The starting design was a nanobody with a run of four isoleucines in its CDR3 loop, and it had no reliably predicted position on its target, a BppU N-terminal domain-containing protein from Streptosporangiaceae.

Starting nanobody: EVQLLESGGGLVQAGDSLRLSCAASGRSISRYTMGWFRQAPGKEREFVAAILIIGDDTYYADSVKGRFTISRDNAKNTVYLQMNSLKPEDTAIYYCAASSIIIIDSGPNAKYFNYWGQGTQVTVSS

Target sequence: MAGIYRLKIDQGSTVKRALRWLRNGVPVDLTGAKARMEIRTSAGGTLLHRLDTINGGLVLGGTDGTIQILIPAAASTAWGTLQGVYDLEVIFPDETVTRLIQGTVAISAEVTTGE

Structure prediction before any mutation:
């Protein structure tokens, strides 16, 4: 059952969020797992950004049950919308897929543009 | 960074209700998983309740489920613990705690909380 988390992003800023997945107070073992997270304009809509364990946007902490979400500043600078939706899925070595969190993304428009 | 100050403890009779408050300063509680823990004399600190950032989901120890309610008011930067139908075994020092890591799914352990208040005494007489 996916938890609902509203993600707030300042466009053009680096975003770092840390999650820890516990079950009965015990970290879920993420050793060998993969993760993916897509941010879109709507369900089934235009892809704004993809994070996964391959591109470094998601970093799993093995037996610690941690998931770090990393969105570089350049990624959100390119977005053409102030709202989106996302989900984050974990794929275990047995190919079980769990949708861990989902929700909306609120993007604060960049006022200052840098070089 | 975040500083936590509990209040609302006291001496009450079995069956009474009591509301604890945890006032936060320095940082907004909207960025923390907030929780309540308690410690009776001679026992380890035990989990009571948590309210997670995600969905405002709440978690309770089995011993308090149905009797205690955790809530938060982000505008007042305060977390509450409403304790109903109090029993003598609820007697303890109650601590407010915060974790800067977003905790997902089920009862957090004290070791995952890195900010703590000083505690407030709750004593329930029979």
């Amino acid at each position: 059952m996916a938890g609902i988390y509203r993600l707030k992003i300042d466009q053009g800023s680096t975003v770092k969020r840390a999650l820890r997945w516990l079950r009965n107070g015990v970290p879920v073992d993420l050793t060998g797992a993969k993760a993916r997270m897509e941010i879109r304009t709507s369900a089934g809509g235009t892809l704004l950004h993809r994070l996964d364990t391959i591109n470094g946007g998601l970093v799993l902490g093995g037996t610690d049950g941690t998931i770090q979400i990393l969105i570089p500043a350049a990624a959100s600078t390119a977005w053409g919308t102030l709202q989106g939706v996302y989900d984050l899925e974990v794929i275990f070595p047995d190919e079980t897929v769990t949708r861990l969190i989902q929700g909306t993304v609120a993007i604060s428009a960049e006022v200052t543009t840098g070089e | 960074e975040v500083q936590l100050l509990e209040s609302g403890g006291g001496l009450v009779q079995a069956g009474d209700s009591l509301r604890l408050s945890c006032a936060a300063s320095g940082r907004s509680i909207s960025r923390y998983t907030m929780g309540w823990f308690r410690q009776a004399p001679g026992k380890e600190r035990e989990f009571v309740a948590a309210i997670l950032i995600i969905g405002d989901d709440t978690y309770y120890a089995d011993s308090v489920k149905g009797r205690f309610t955790i809530s938060r008011d982000n505008a007042k930067n305060t977390v509450y613990l409403q304790m109903n139908s109090l029993k003598p075994e609820d007697t303890a020092i109650y601590y407010c705690a915060a974790s800067s890591i977003i905790i997902i799914d089920s009862g957090p352990n004290a070791k995952y909380f890195n900010y703590w208040g000083q505690g407030t005494q709750v004593t329930v007489s029979s």

Every structure and every effect on binding came from a model that predicts and assesses complexes, and nothing was measured. Residues are numbered sequentially along each chain, without an antibody numbering scheme. Each step edited the parent sequence, meaning the best nanobody up to that point.

Step 1, G55D+S106H, left predicted binding about the same. It put an acid in place of a flexible CDR2 glycine and an imidazole ring in place of a small CDR3 serine. Neither version settled on the target, so there were no dependable contacts to compare, and the parent sequence was retained.

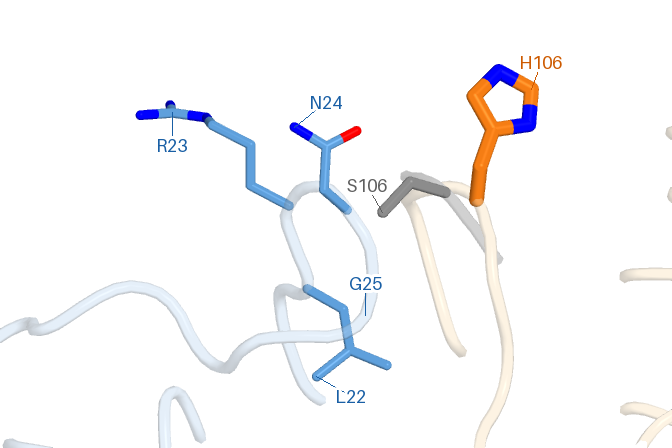
S106H near target L22, R23, N24 and G25, with the old side chain in gray, the new one in orange and the target's residues in blue. These views use one predicted model apiece and draw its polar contacts as dashes; the text counts only contacts that most of the models share.

In step 2, I101V+I102K gave a predicted loss and was dropped. One CDR3 isoleucine became shorter and its neighbour gained a positive charge. The lysine may have been a poor substitute in this hydrophobic stretch, but the placement remained uncertain and the two edits could not be separated.

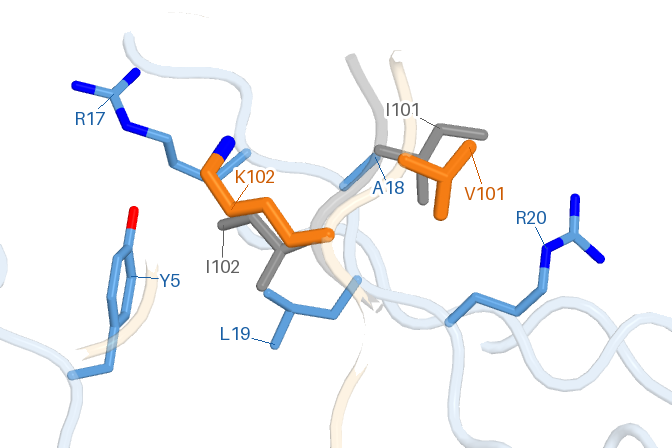
I101V+I102K with target Y5, R17, A18, L19 and R20.

Step 3 tried I102Y+Y112Q, which made a poorer predicted binder. CDR3 acquired an aromatic ring within the isoleucine run and lost one near its far end. No trustworthy interface emerged to explain the result, and neither edit was kept.

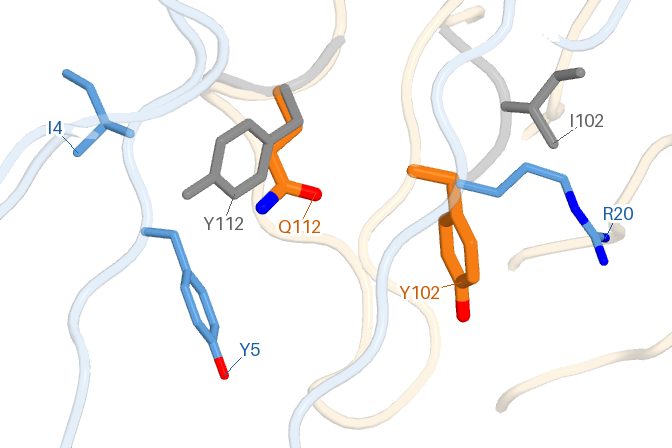
I102Y+Y112Q with target I4, Y5 and R20, the old binder superimposed on the new pose.

With Y112I alone, in step 4, the modelled interaction got weaker. Isoleucine preserved hydrophobic bulk but removed the flat ring and its hydroxyl, suggesting that hydrophobicity was not enough at this position. The binding geometry was still unresolved, and the tyrosine stayed.

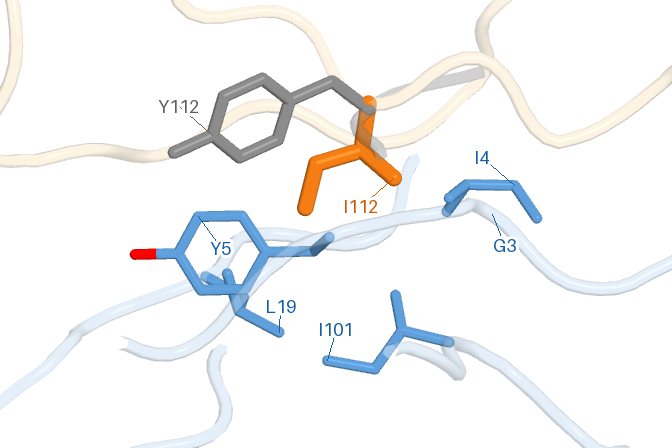
Y112I with target G3, I4, Y5, L19 and I101, the old binder overlaid on the new pose.

Step 5, R31S+Y112R, was predicted to impair binding and was discarded. The pair removed a positive charge from CDR1 and introduced one in place of the CDR3 tyrosine. Without a settled complex, the loss could not be traced to a contact.

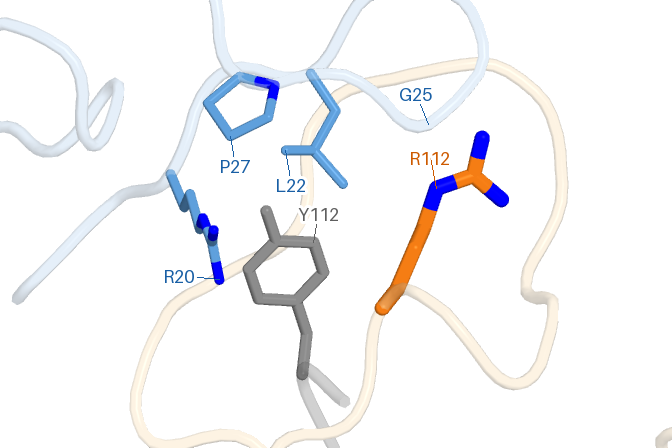
Y112R beside target R20, L22, G25 and P27.

Step 6 made the CDR2 edit I54V, and expected affinity hardly moved. Valine is a similarly branched side chain with one carbon fewer. This mild trimming left the nanobody's position undefined and was not carried forward.

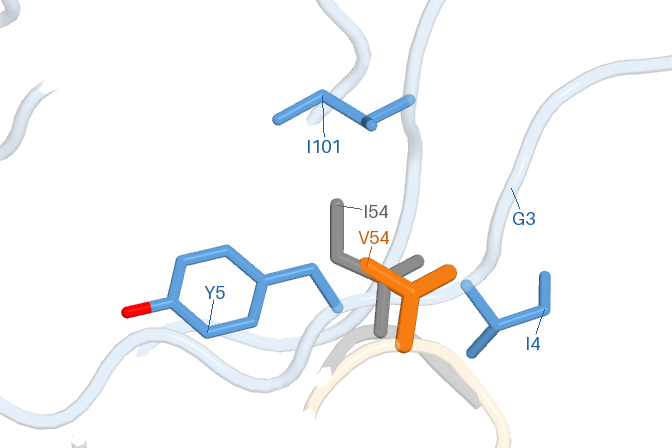
I54V among target G3, I4, Y5 and I101.

R31S by itself, in step 7, made no appreciable difference to predicted binding, and the parent sequence stood. There were still no reliable contacts to read. Since removing the CDR1 arginine was neutral here, Y112R became the likelier cause of the loss in step 5.

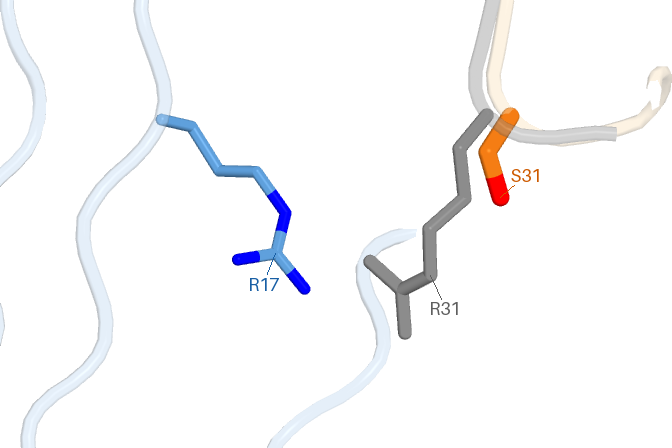
R31S next to target R17.

Step 8, I104D, was expected to reduce affinity and was set aside. It replaced the last isoleucine of the CDR3 run with a short, charged side chain that is costly to bury. That hinted at a need for a nonpolar residue here, although neither version docked convincingly.

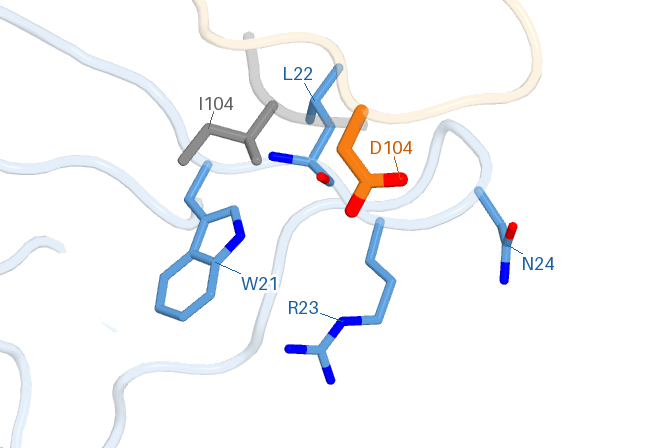
I104D with target W21, L22, R23 and N24, the old binder aligned onto the new pose.

Step 9 combined I102V+S106Y+Y112R, for a predicted loss. These CDR3 edits shortened an isoleucine, enlarged a serine and again exchanged tyrosine for arginine. The result agreed with step 5, but with several edits and no clear placement the cause stayed open. The starting design remained the parent sequence.

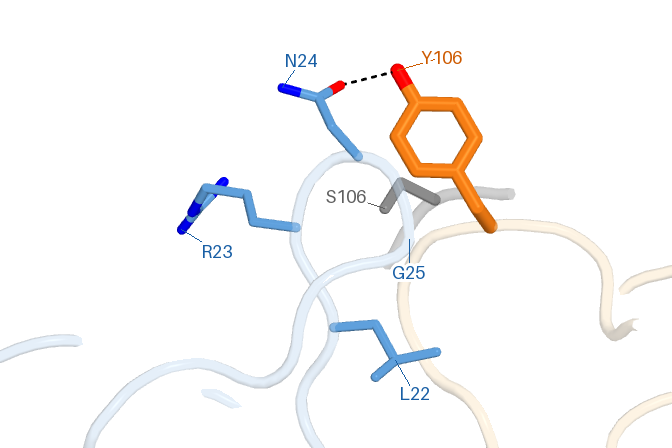
S106Y alongside target L22, R23, N24 and G25.

In step 10, I101Y+D105E+Y112H produced a predicted gain, and the nanobody now took up a well-defined position with CDR3 along a target strand. Binder Y101 lay against target A18, L19, R20 and T66. Binder E105 rested against target W21 and R23, forming a hydrogen bond with the tryptophan and a salt bridge with the arginine. Binder H112 contacted target R20 and L22.

Each edit had a plausible role. Tyrosine offers a broad face for covering a strand, glutamate reaches farther than aspartate, and histidine keeps a flat ring where isoleucine, glutamine and arginine had none. No single edit could be given the credit, and all three entered the parent sequence.

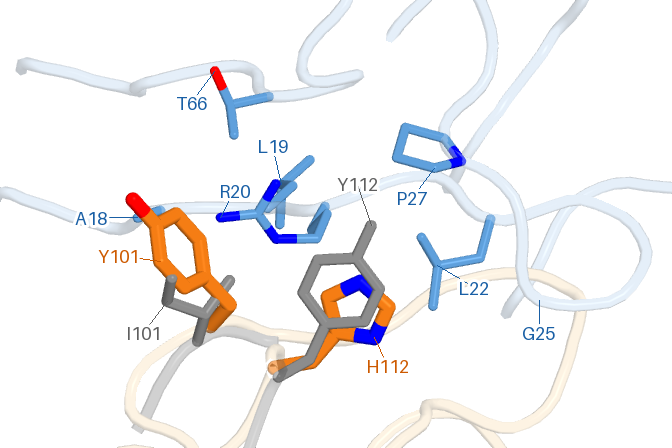
I101Y+Y112H with target A18, L19, R20, L22, G25, P27 and T66.

Step 11, G107S, was predicted to improve binding and was kept. Like the glycine before it, this CDR3 serine only grazed target L22 and G25, while elsewhere binder I102 lost its contact with target R17. The contacts therefore did not explain the gain. One possibility was that replacing glycine restricted the loop's flexibility.

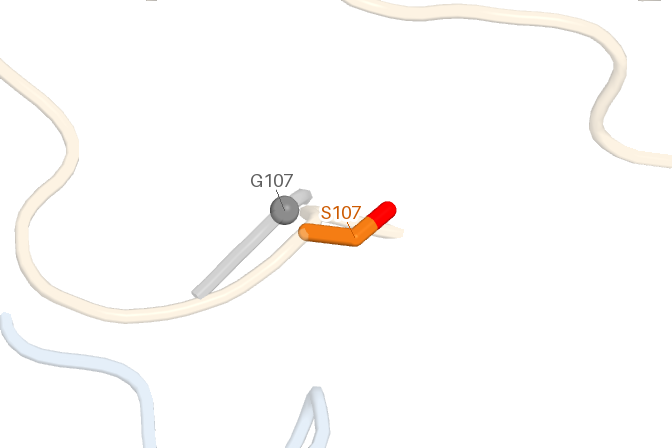
G107S, with no target residue near enough to be drawn.

The modelled interaction got stronger with I104V+S107R in step 12, and both edits were adopted. Binder I104 had sat against target L19, W21 and L100, its backbone hydrogen-bonded to the backbones of target R20 and L22. Valine gave up the W21 contact but preserved the rest, including this sheet-like pairing, which suits a beta-branched residue. Binder R107 stayed at the fringe of target L22 and G25, as the serine had. Neither edit added a contact, so the source of the gain was unclear.

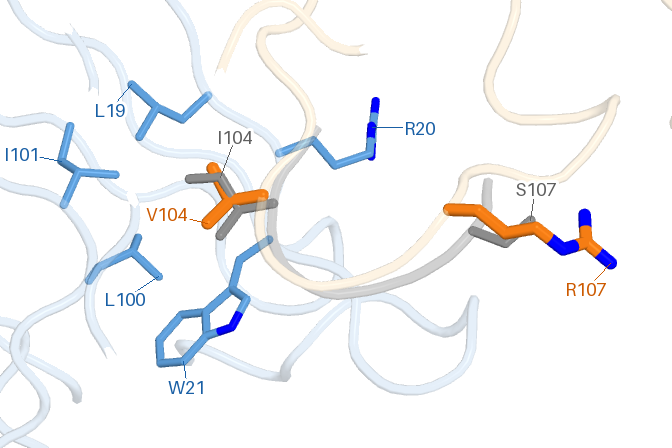
I104V+S107R with target L19, R20, W21, L100 and I101.

Step 13, I29F+I102L, yielded a better predicted binder, which became the parent sequence. Position 29 in CDR1 made no lasting contact with the target as either residue. In CDR3, L102 retained the isoleucine's contacts with target Y5 and L19 and its main-chain hydrogen bonds to target A18 and R20, and it also reached target R17.

CDR2 gained contacts too: binder I54 met target I101, and binder G55 formed a backbone hydrogen bond with the backbone of target I4. Leucine branches farther from the main chain than isoleucine and may have fitted this surface better, although an indirect contribution from binder F29 could not be excluded.

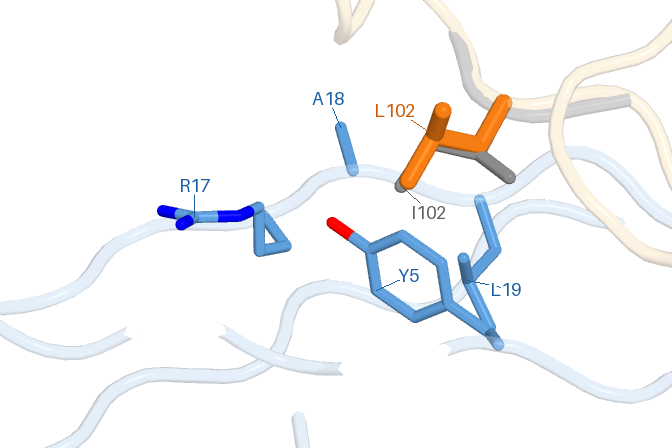
I102L among target Y5, R17, A18 and L19.

Step 14 introduced G55S+Y101R+L102M, and the predicted loss was large. The nanobody no longer held a definite position, and the edits were rejected. All three sites had been engaged, with binder G55 bonded to the backbone of target I4, Y101 covering target A18 to R20 and T66, and L102 lying against target Y5, R17 and L19. An arginine at binder position 101 might have been repelled by target R20, but the loss of glycine's backbone freedom or of leucine's shape could also have mattered.

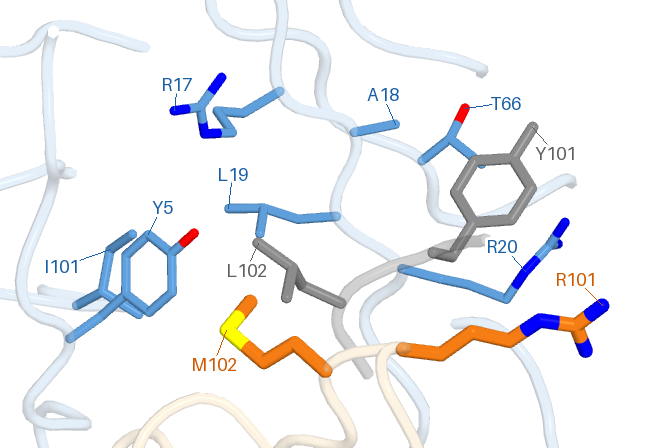
Y101R+L102M with target Y5, R17, A18, L19, R20, T66 and I101.

After S28T in step 15, predicted binding was essentially unchanged. Neither serine nor threonine at this CDR1 position touched the target consistently, so the extra methyl group presumably had little to act on. The parent sequence kept its serine.

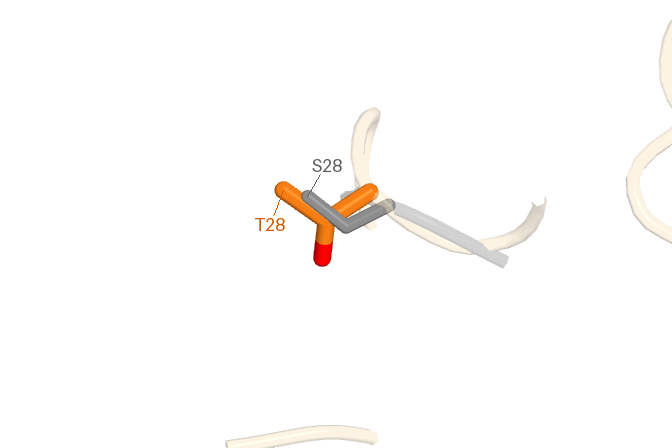
S28T, with no target residue within drawing range.

Step 16, S106T+P108G, was expected to reduce affinity sharply and was not retained. The complex lost its well-defined arrangement. Binder S106 had paired with target L22 backbone to backbone, made further hydrogen bonds to the main chain of target L22, N24 and G25, and leaned against target R23. Binder P108 had only brushed target L22. Threonine's methyl group may have crowded the serine's site, or exchanging a rigid proline for glycine may have loosened CDR3; the paired edit could not distinguish these explanations.

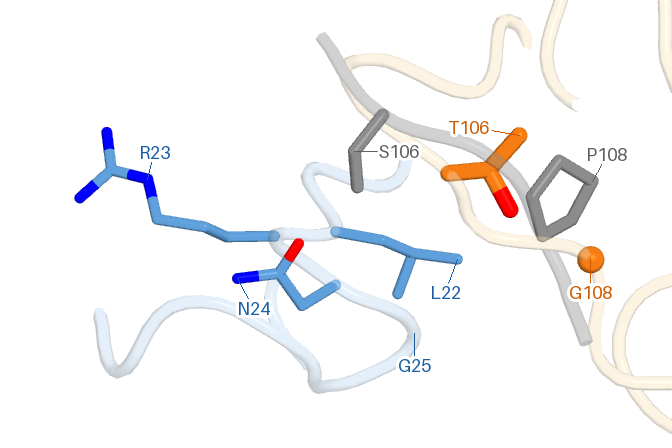
S106T+P108G beside target L22, R23, N24 and G25.

With R31F+Y101D+E105D in step 17, the modelled interaction became much weaker, and the parent sequence was left alone. Binder R31 had touched target R17 despite their like charges, and phenylalanine removed both the charge conflict and the contact. Binder D101 formed a salt bridge with target R20 but lost the tyrosine's contacts with target A18, L19 and T66. Binder D105 kept its interactions with target W21 and the salt bridge to target R23, yet no longer lay along that arginine. All three sites thus lost surface contact, for which the more favorable charges apparently did not compensate.

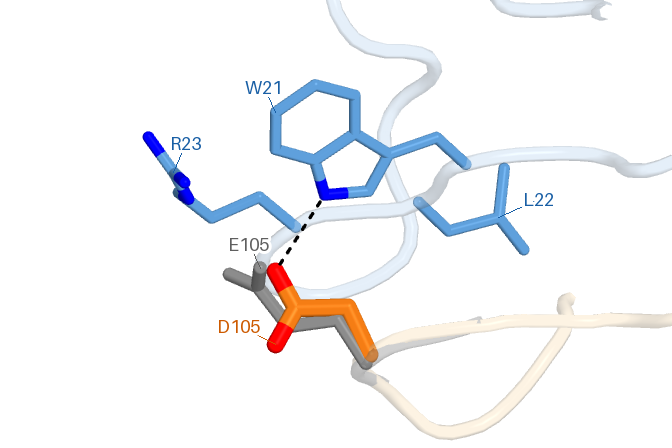
E105D with target W21, L22 and R23.

Step 18, Y101F, gave a poorer predicted binder and was dropped. Phenylalanine still met target A18, R20 and T66, but the contact with target L19 disappeared. Because the edit removed only a hydroxyl, that group appeared to matter. No hydrogen bond from it had been identified, so it may have helped by extending or positioning the ring.

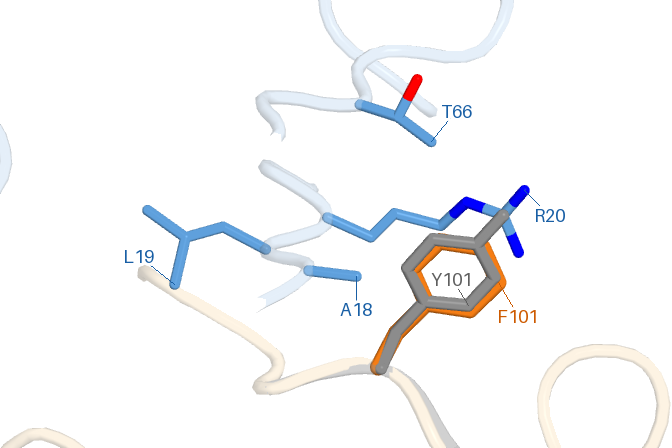
Y101F against target A18, L19, R20 and T66.

The best design overall was the one reached in step 13, carrying I29F+I101Y+I102L+I104V+D105E+G107R+Y112H relative to the start. It was a far better predicted binder than the starting nanobody, with a confidently modelled interface.

Final nanobody: EVQLLESGGGLVQAGDSLRLSCAASGRSFSRYTMGWFRQAPGKEREFVAAILIIGDDTYYADSVKGRFTISRDNAKNTVYLQMNSLKPEDTAIYYCAASSYLIVESRPNAKHFNYWGQGTQVTVSS

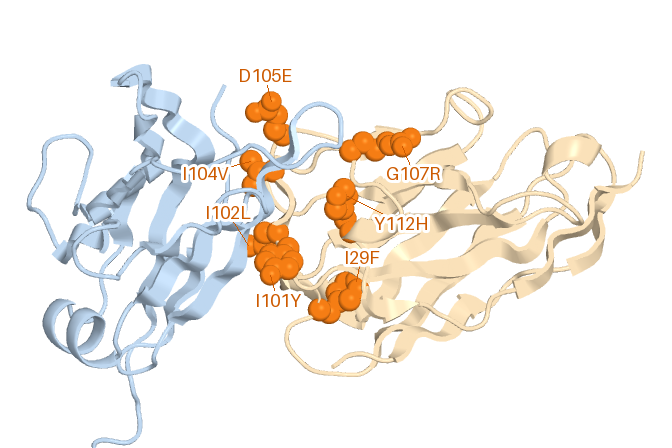
The whole final complex, with the target in pale blue, the binder in pale orange and the side chains that differ from the start as orange spheres.

Against this target, the predictions favored a CDR3 that ran along the strand from target A18 to L22, paired to it through the backbones of binder residues 102, 104 and 106. The preferred design had tyrosine at 101, followed by aliphatic side chains: L102 against target Y5, R17 and L19, I103 against target R20 and L22, and V104 against target L100 and I101. Polar residues held the far end, with glutamate at 105 reaching target W21 and R23, a small serine at 106 bonding into the adjoining target loop, and binder N109 bonding to the backbone of target G25. The ring of binder H112 rested on target L22. CDR2 supplied a second patch, with hydrophobic I53 and I54 around target Y5 and G55 paired with target I4.

The predictions disfavored aspartate at binder position 104, phenylalanine at 101 and, in the starting background, side chains without a ring at 112. They also went against combinations that put a charge at 101 or 102, traded surface contact for charge pairing, or altered S106 and P108 together, although the individual edits in those sets were not isolated.